# Side-chain substitutions in a minibinder for an rRNA methyltransferase

The target is an rRNA methyltransferase from Flavobacteriaceae, or possibly one domain of it: MEQLDHSKTVNNFIDFPLIVIGEELRTPQNVGMGLRVSEAFGVKTFYLNDNSPNTDNRLVQRTARNTEKNIEIISYHDIISLITSLKKEGYTIIALEITDKSKNIHQYNFSTHQKIALLIGSERFGINQEALNLCEESIHIPMYGKNSSMNVINSLSVSLYEITKQLIHKRIS

The starting design is an 81-residue minibinder: MRMTEEEFYERLREYAEGKSDVAAAVEAAYQHAERRYEEYGNEDDDEFLIDVYMILFGYSNGEISAEEMAERVRAKVRELQ

Predicted complex (target, then binder):
Amino acid sequence: MEQLDHSKTVNNFIDFPLIVIGEELRTPQNVGMGLRVSEAFGVKTFYLNDNSPNTDNRLVQRTARNTEKNIEIISYHDIISLITSLKKEGYTIIALEITDKSKNIHQYNFSTHQKIALLIGSERFGINQEALNLCEESIHIPMYGKNSSMNVINSLSVSLYEITKQLIHKRIS
Amino acid sequence: MRMTEEEFYERLREYAEGKSDVAAAVEAAYQHAERRYEEYGNEDDDEFLIDVYMILFGYSNGEISAEEMAERVRAKVRELQ
Repeated sequence: MEQLDHSKTVNNFIDFPLIVIGEELRTPQNVGMGLRVSEAFGVKTFYLNDNSPNTDNRLVQRTARNTEKNIEIISYHDIISLITSLKKEGYTIIALEITDKSKNIHQYNFSTHQKIALLIGSERFGINQEALNLCEESIHIPMYGKNSSMNVINSLSVSLYEITKQLIHKRIS
Repeated sequence: MRMTEEEFYERLREYAEGKSDVAAAVEAAYQHAERRYEEYGNEDDDEFLIDVYMILFGYSNGEISAEEMAERVRAKVRELQ
């Protein structure tokens, strides 16, 4: 096997019917990495709360490494209004959050939904309860170590991998 | 919790001198970057601090080695003096 440099790599470009909503990301590097990861997994649109660092922020720019230019970024103010609007457009709103009703991501079938909006919360406070109440589902990533939490962008990456794995399988089956 | 710029630079010096570990330095960078956004919003353009953050986050994200991180942090600490 031979390592390829990035200039010789050809990606299959797929726009999944998949968006990400950042409720209130608080650190510029997490915004930048969230955009970068979302772009890599073919996320159609990233909704960024207007209280969060945005692409005018130098640290966001440095951590996103130009990938912010390849994904649609839409600013929003009110999470309740956004979720309500997306539901009218046919999105299933799924929260990435441990709840008393959350489902194990390993066992959840994402491919039954035509359009998916994945909601992630702030690094410190998670997802606002009113927003969570509007979600059709919540999912969690099972953990087998002693640590009970994972960085929100690491959780996003794991979730997008599982979601797109299922969506790509549906396309070819 | 509330970390000043001078306190952050002291955490970098401690790491560069071998008095603290990489996890402490990376955590300090996360805390200080959040603090600066709270204070300066999206118009924070302190390129020196941004370069420092990128070194520590680059290590944390697996983009640079521990040896490269240590070398570059020591260089940045020398610039503070």

The site comprises helical target residues, including Pro28, Gln29, Arg36, Arg58, Leu59 and Arg62, and loops bearing Arg26, Thr27, Asn51 to Asn54, Asn57, Arg65 and Arg124. It thus combines many positive charges with amides and some nonpolar surface. The binder faces it with helices 2 and 3 and their adjoining loops.

All structures and binding outcomes here are computed rather than measured. Each design is made from, and compared with, the best one so far, called the template.

## The arginines and the loops around the site

The predicted effect of D44H+E47K is weaker binding. In the template, Glu47 on binder helix 3 forms salt bridges with target Arg58 and Arg62, while the loop residue Asp44 only grazes Arg58. Neither replacement keeps a steady contact, and binder Ile50 loses its packing on Arg62. Removing negative charge and adding a lysine beside these arginines is probably unfavorable, although the two substitutions cannot be separated. The template is retained.

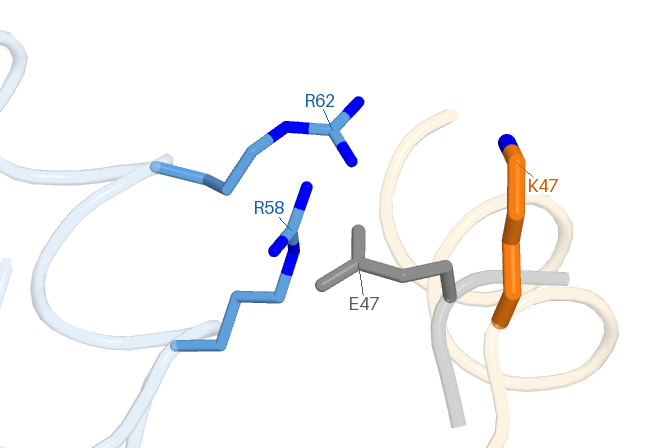
E47K beside target Arg58 and Arg62, with the old side chain in gray, the new one in orange and target residues in blue. Each close-up shows one of several predicted models, with close polar atoms joined by dashes; the text follows the consensus of the predictions, so the two can differ.

Versus the template, E34S+F57P is predicted to bind far worse. Glu34, on binder helix 2, normally lies against target Arg26 and Thr27 and pairs with Arg124, and Phe57, on helix 3, covers target Gln29 and Leu59. The new design cannot be placed on the target with confidence, so its contacts are unknown. Serine lacks glutamate's reach and charge, and proline tends to disrupt helices; either could be responsible.

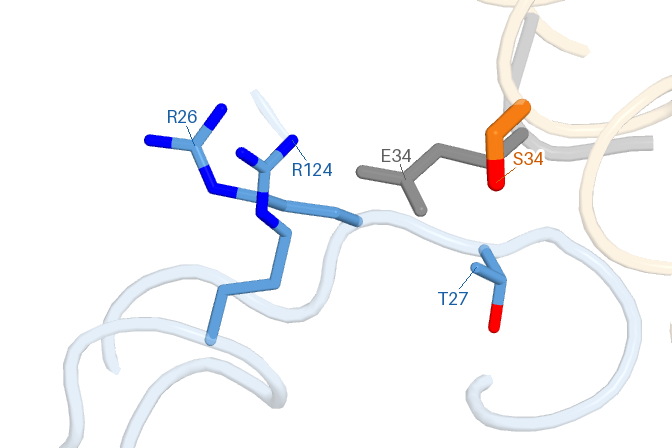
E34S, superimposed on the template's pose, with target Arg26, Thr27 and Arg124.

Per the model, V22P+Y37F probably enhances recognition of the target. Tyr37, on binder helix 2, packs against target Pro28, Ser52 and Pro53 and hydrogen-bonds to the backbone of Asn51 and Ser52. Phe37 gives up those bonds but keeps the packing and extends it to Asn51, suggesting that the ring matters more than the hydroxyl in this proline-lined spot. Binder position 22 makes no steady contact with either side chain, though an indirect contribution remains possible. This design becomes the template.

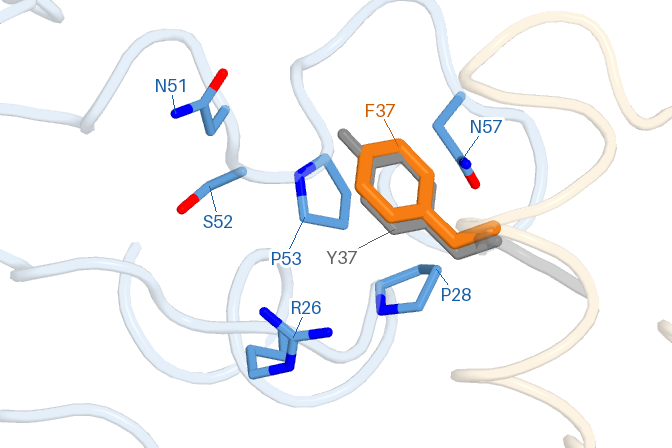
Y37F among target Pro28, Asn51, Ser52 and Pro53.

## The surface from Gln29 to Arg62

A33Q+D45E is expected to weaken binding. Ala33, on binder helix 2, sits at the edge of contact with target Pro28, Gln29 and Leu59. Glutamine reaches Thr27, Pro28 and Leu59 and hydrogen-bonds to the Gln29 backbone, but binder Glu34 loses Thr27 and Phe37 loses Pro28. The longer side chain may gain its contacts by crowding its neighbors. In the binder loop, Glu45 also loses the marginal contact that Asp45 makes with target Arg58. Neither substitution is kept.

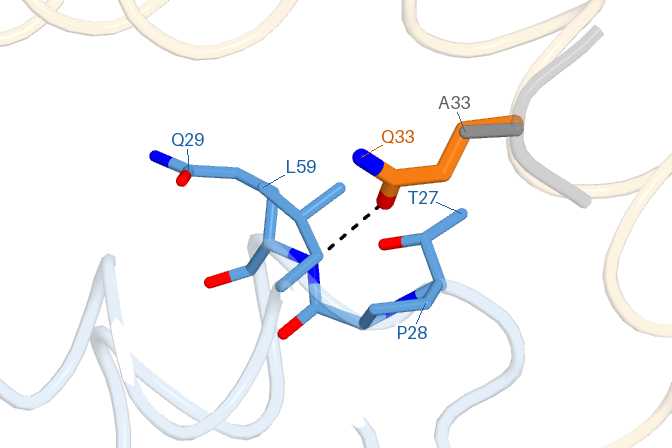
A33Q with target Thr27, Pro28, Gln29 and Leu59.

Compared with the template, D45W+I50F binds worse in the prediction. Trp45 finds no steady partner, while Phe50, on binder helix 3, rests against target Arg58 and Arg62 as isoleucine does. Binder Tyr30 gains target Thr27, and binder Asn61 gains Gln29 and Met33. However, binder Asp51 loses its salt bridge with Arg62, and Met54 separates from target Leu59 and Thr63. The bulkier ring may shift helix 3, or the lost charge at position 45 may matter. The template stands.

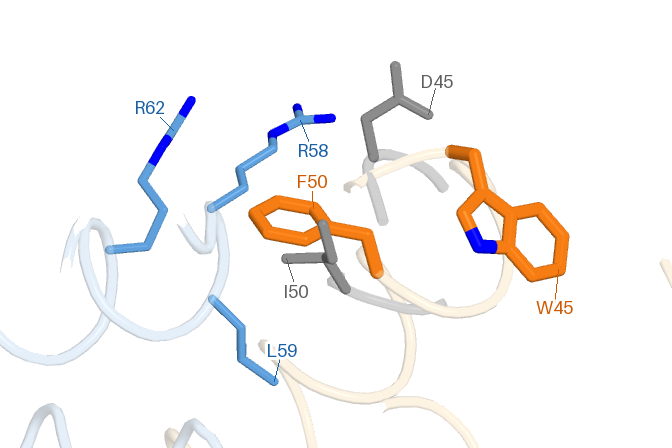
I50F and D45W with target Arg58, Leu59 and Arg62.

The model suggests that A33T+Y53H improves recognition. Where binder Ala33 hardly reaches the target, Thr33 hydrogen-bonds to Gln29 and packs against Leu59. Threonine plausibly suits this mixed surface because it offers a hydroxyl and a methyl group without glutamine's length. On binder helix 3, His53 preserves the contact that tyrosine makes with Leu59. The visible gain lies at position 33, but the credit belongs to the pair, and both substitutions enter the template.

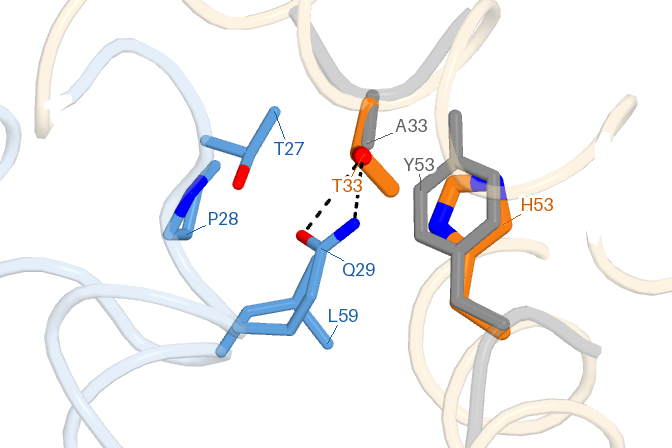
A33T and Y53H with target Thr27, Pro28, Gln29 and Leu59.

## Charged and peripheral positions

With E47L+N61P, binding is expected to become much weaker. Binder Leu47 still lies against target Arg58 but cannot reproduce glutamate's salt bridge. Near the end of binder helix 3, Pro61 loses the faint contact of Asn61 with target Met33. A lost ion pair and a distorted helix end are both reasonable explanations, and the design is set aside.

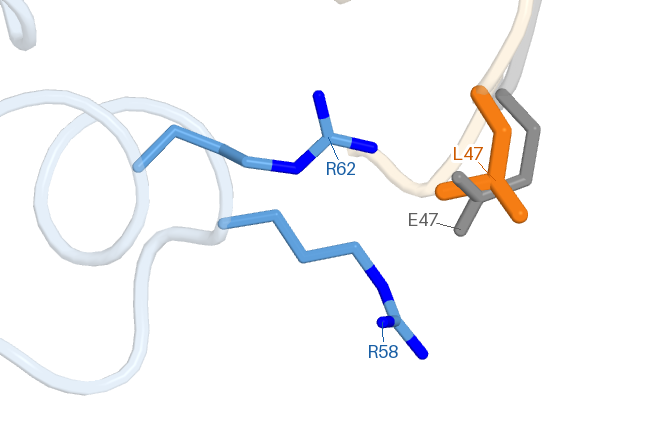
E47L beside target Arg58 and Arg62.

S20A+Q31L is predicted to bind about as well as the template. Binder position 20, in a loop, has no steady target contact as serine or alanine. On helix 2, Gln31 is likewise unengaged, and its leucine replacement merely brushes target Arg124. Both positions appear peripheral, and the template is left unchanged.

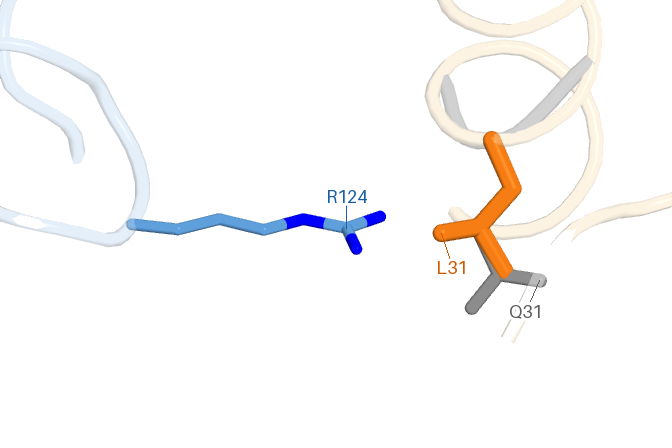
Q31L near target Arg124.

According to the model, E34L+M54V probably impairs recognition. In the current template, binder Glu34 forms salt bridges with target Arg26 and Arg124; leucine offers only packing, against Arg26 and Thr27. On binder helix 3, Val54 keeps methionine's contact with target Arg62 but falls short of Leu59. Elsewhere, the backbone of binder Gly41 gains a hydrogen bond to target Asn57, and Phe37 loses Asn51. The missing salt bridges are a plausible cause, though this design alone cannot establish that. It is not carried forward.

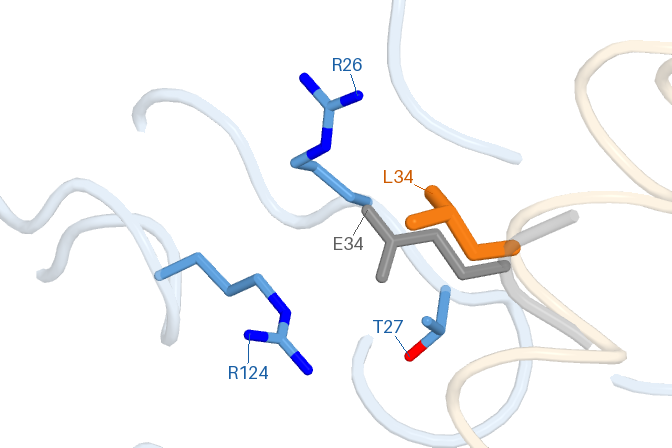
E34L with target Arg26, Thr27 and Arg124.

## The connecting loop and the helical faces

The expected effect of N42Y+F57Y is a large loss of binding. Asn42, in the loop between binder helices 2 and 3, hydrogen-bonds to both the backbone and side chain of target Asn54 and lies against Asn57. Binder Phe57 rests on target Gln29. With both replaced, no reliable binding arrangement emerges. Tyrosine may be too large to copy the close polar fit of Asn42, or its hydroxyl may be poorly accommodated at position 57. The template is retained.

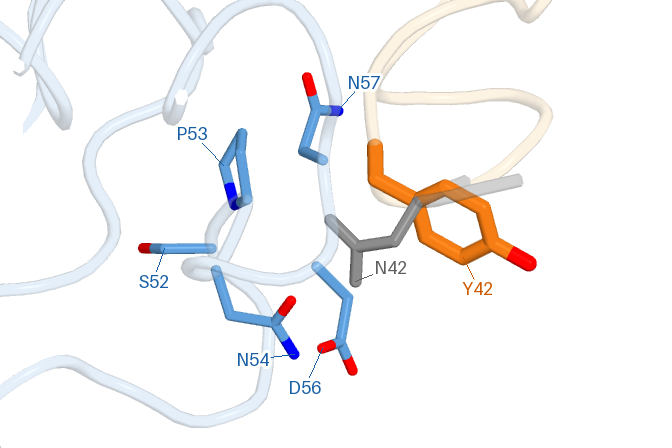
N42Y, superimposed on the template's pose, with target Ser52, Pro53, Asn54, Asp56 and Asn57.

Relative to the template, E5D+M54V is predicted to bind better. Position 5, on binder helix 1, makes no steady target contact before or after. Val54 again keeps target Arg62 and gives up Leu59, but now binder Tyr30 gains a hydrogen bond to target Asn30, and Thr33 adds packing against Gln29. The shorter side chain may let helix 2 settle closer, although E5D could contribute. Since M54V occurs here too, the decline predicted earlier for E34L+M54V more probably stems from losing Glu34. This design becomes the template.

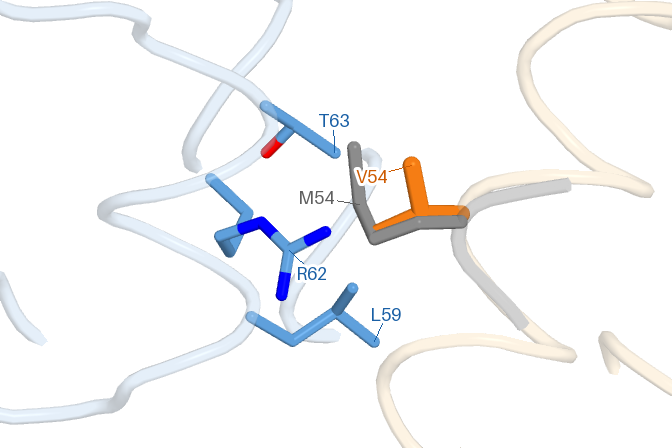
M54V with target Leu59, Arg62 and Thr63.

In the model, A25L+T33V probably diminishes recognition. Position 25, on binder helix 2, stays out of steady contact. Val33 resembles threonine in shape and packs against target Thr27, Pro28 and Leu59, but it has no hydroxyl to bond with Gln29. Binder Tyr30 switches its hydrogen bond from target Asn30 to Gln29, and Ile50 regains Arg62. The result is consistent with a useful role for the Thr33 hydroxyl, though Leu25 might affect the binder's own packing. Neither substitution is adopted.

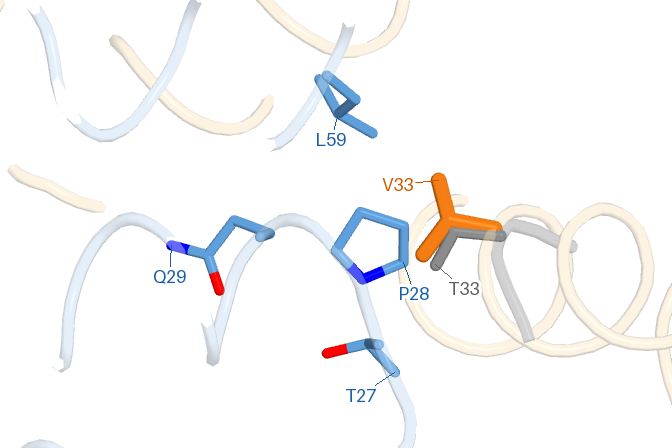
T33V with target Thr27, Pro28, Gln29 and Leu59.

D44Q+D51M is expected to weaken binding. Binder Gln44 stays as marginal to target Arg58 as aspartate is, whereas on helix 3 the salt bridge from Asp51 to target Arg62 gives way to a glancing methionine contact. Binder Thr33 also loses Gln29, and Tyr30 loses its bond to Asn30, although Asn61 gains one to Gln29. Removing acidic groups opposite the arginines may loosen the fit well beyond the substituted positions. The template stands.

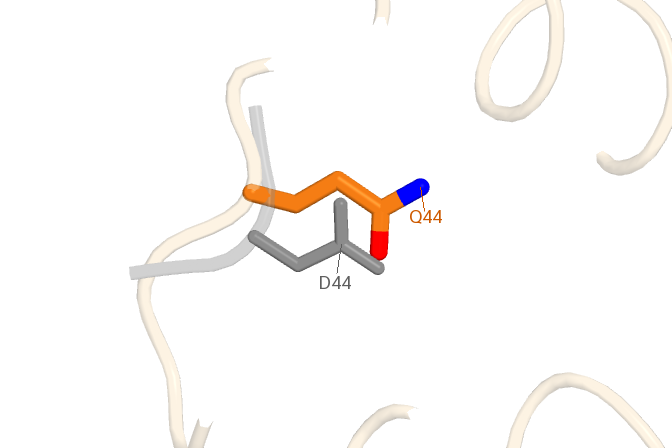
D44Q on the binder, with no target residue close enough to be drawn.

Against the template, N42F+E47F binds far worse in the prediction. The binder adopts a different pose, without the bonds from Asn42 to target Asn54 or the salt bridge from Glu47 to Arg58. Phe42 instead lies against target Gln29 and Met33, with its backbone bonded to Asn151, and Phe47 meets target Glu123 and Arg124. The original polar pairs may therefore help to set the binder's orientation. This design is also set aside.

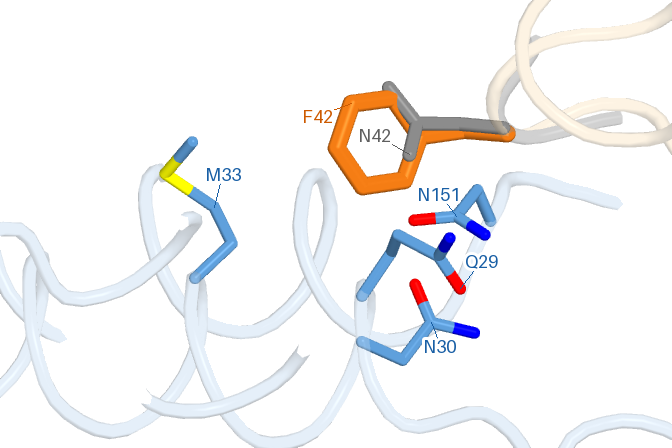
N42F with target Gln29, Asn30, Met33 and Asn151, the old binder superimposed on the new pose.

The model indicates that D51M+F57R probably impairs recognition severely. The substitutions remove the partner of target Arg62 and the ring resting on target Gln29, and no dependable pose is found. D51M with D44Q produces a smaller predicted decline, which points toward binder Arg57: it brings positive charge toward an already basic surface. Losing the ring may itself matter, and the template is retained.

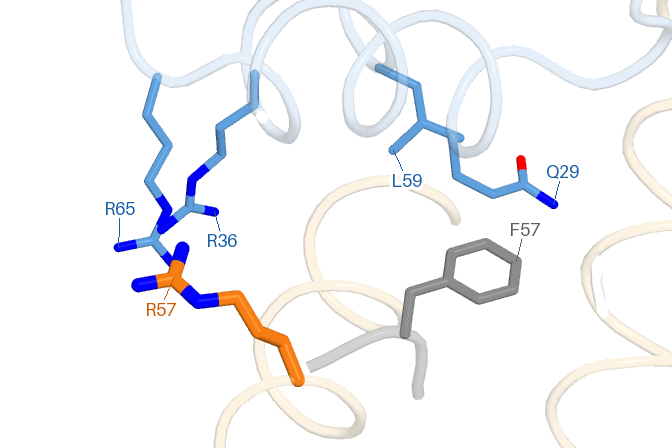
F57R, superimposed on the template's pose, with target Gln29, Arg36, Leu59 and Arg65.

## The interface as a whole

The best design carries E5D+V22P+A33T+Y37F+Y53H+M54V: MRMTDEEFYERLREYAEGKSDPAAAVEAAYQHTERRFEEYGNEDDDEFLIDVHVILFGYSNGEISAEEMAERVRAKVRELQ

It is predicted to bind far better than the starting design, with a confidently modelled interface.

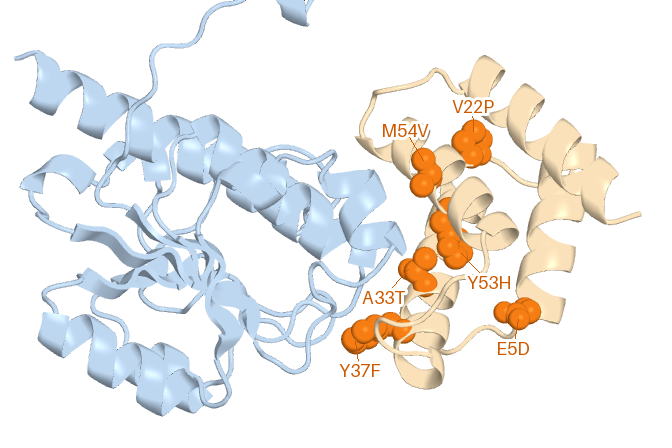
The final complex, with the target in pale blue, the binder in pale orange and side chains that differ from the start as orange spheres.

Because substitutions are made in pairs, preferences at single positions remain inferences. The predictions favor acidic binder residues opposite the target's arginines: Glu34 for Arg26 and Arg124, Glu47 for Arg58, and Asp51 for Arg62. Binder Glu38 also pairs with Arg26, and Glu63 with Arg36 and Arg65, though neither is varied here.

Among the uncharged positions, the predictions favor a small hydroxyl-bearing residue at binder position 33, facing target Gln29 and Leu59, and a compact amide at 42, facing Asn54. Phenylalanine suits position 37, against target Pro28 and Pro53, and position 57, against Gln29. Binder Ile50, His53 and Val54 provide moderately sized packing against target Arg58, Leu59 and Arg62 respectively, while Tyr30 engages Gln29 and Asn30.

The predictions disfavor neutralizing or reversing the acids that meet the arginines, enlarging binder positions 33, 42 or 50 beyond these residues, replacing Phe57, and placing proline in helix 3. New contacts appear to be of little value when they come at the expense of established salt bridges and hydrogen bonds to the target's amides.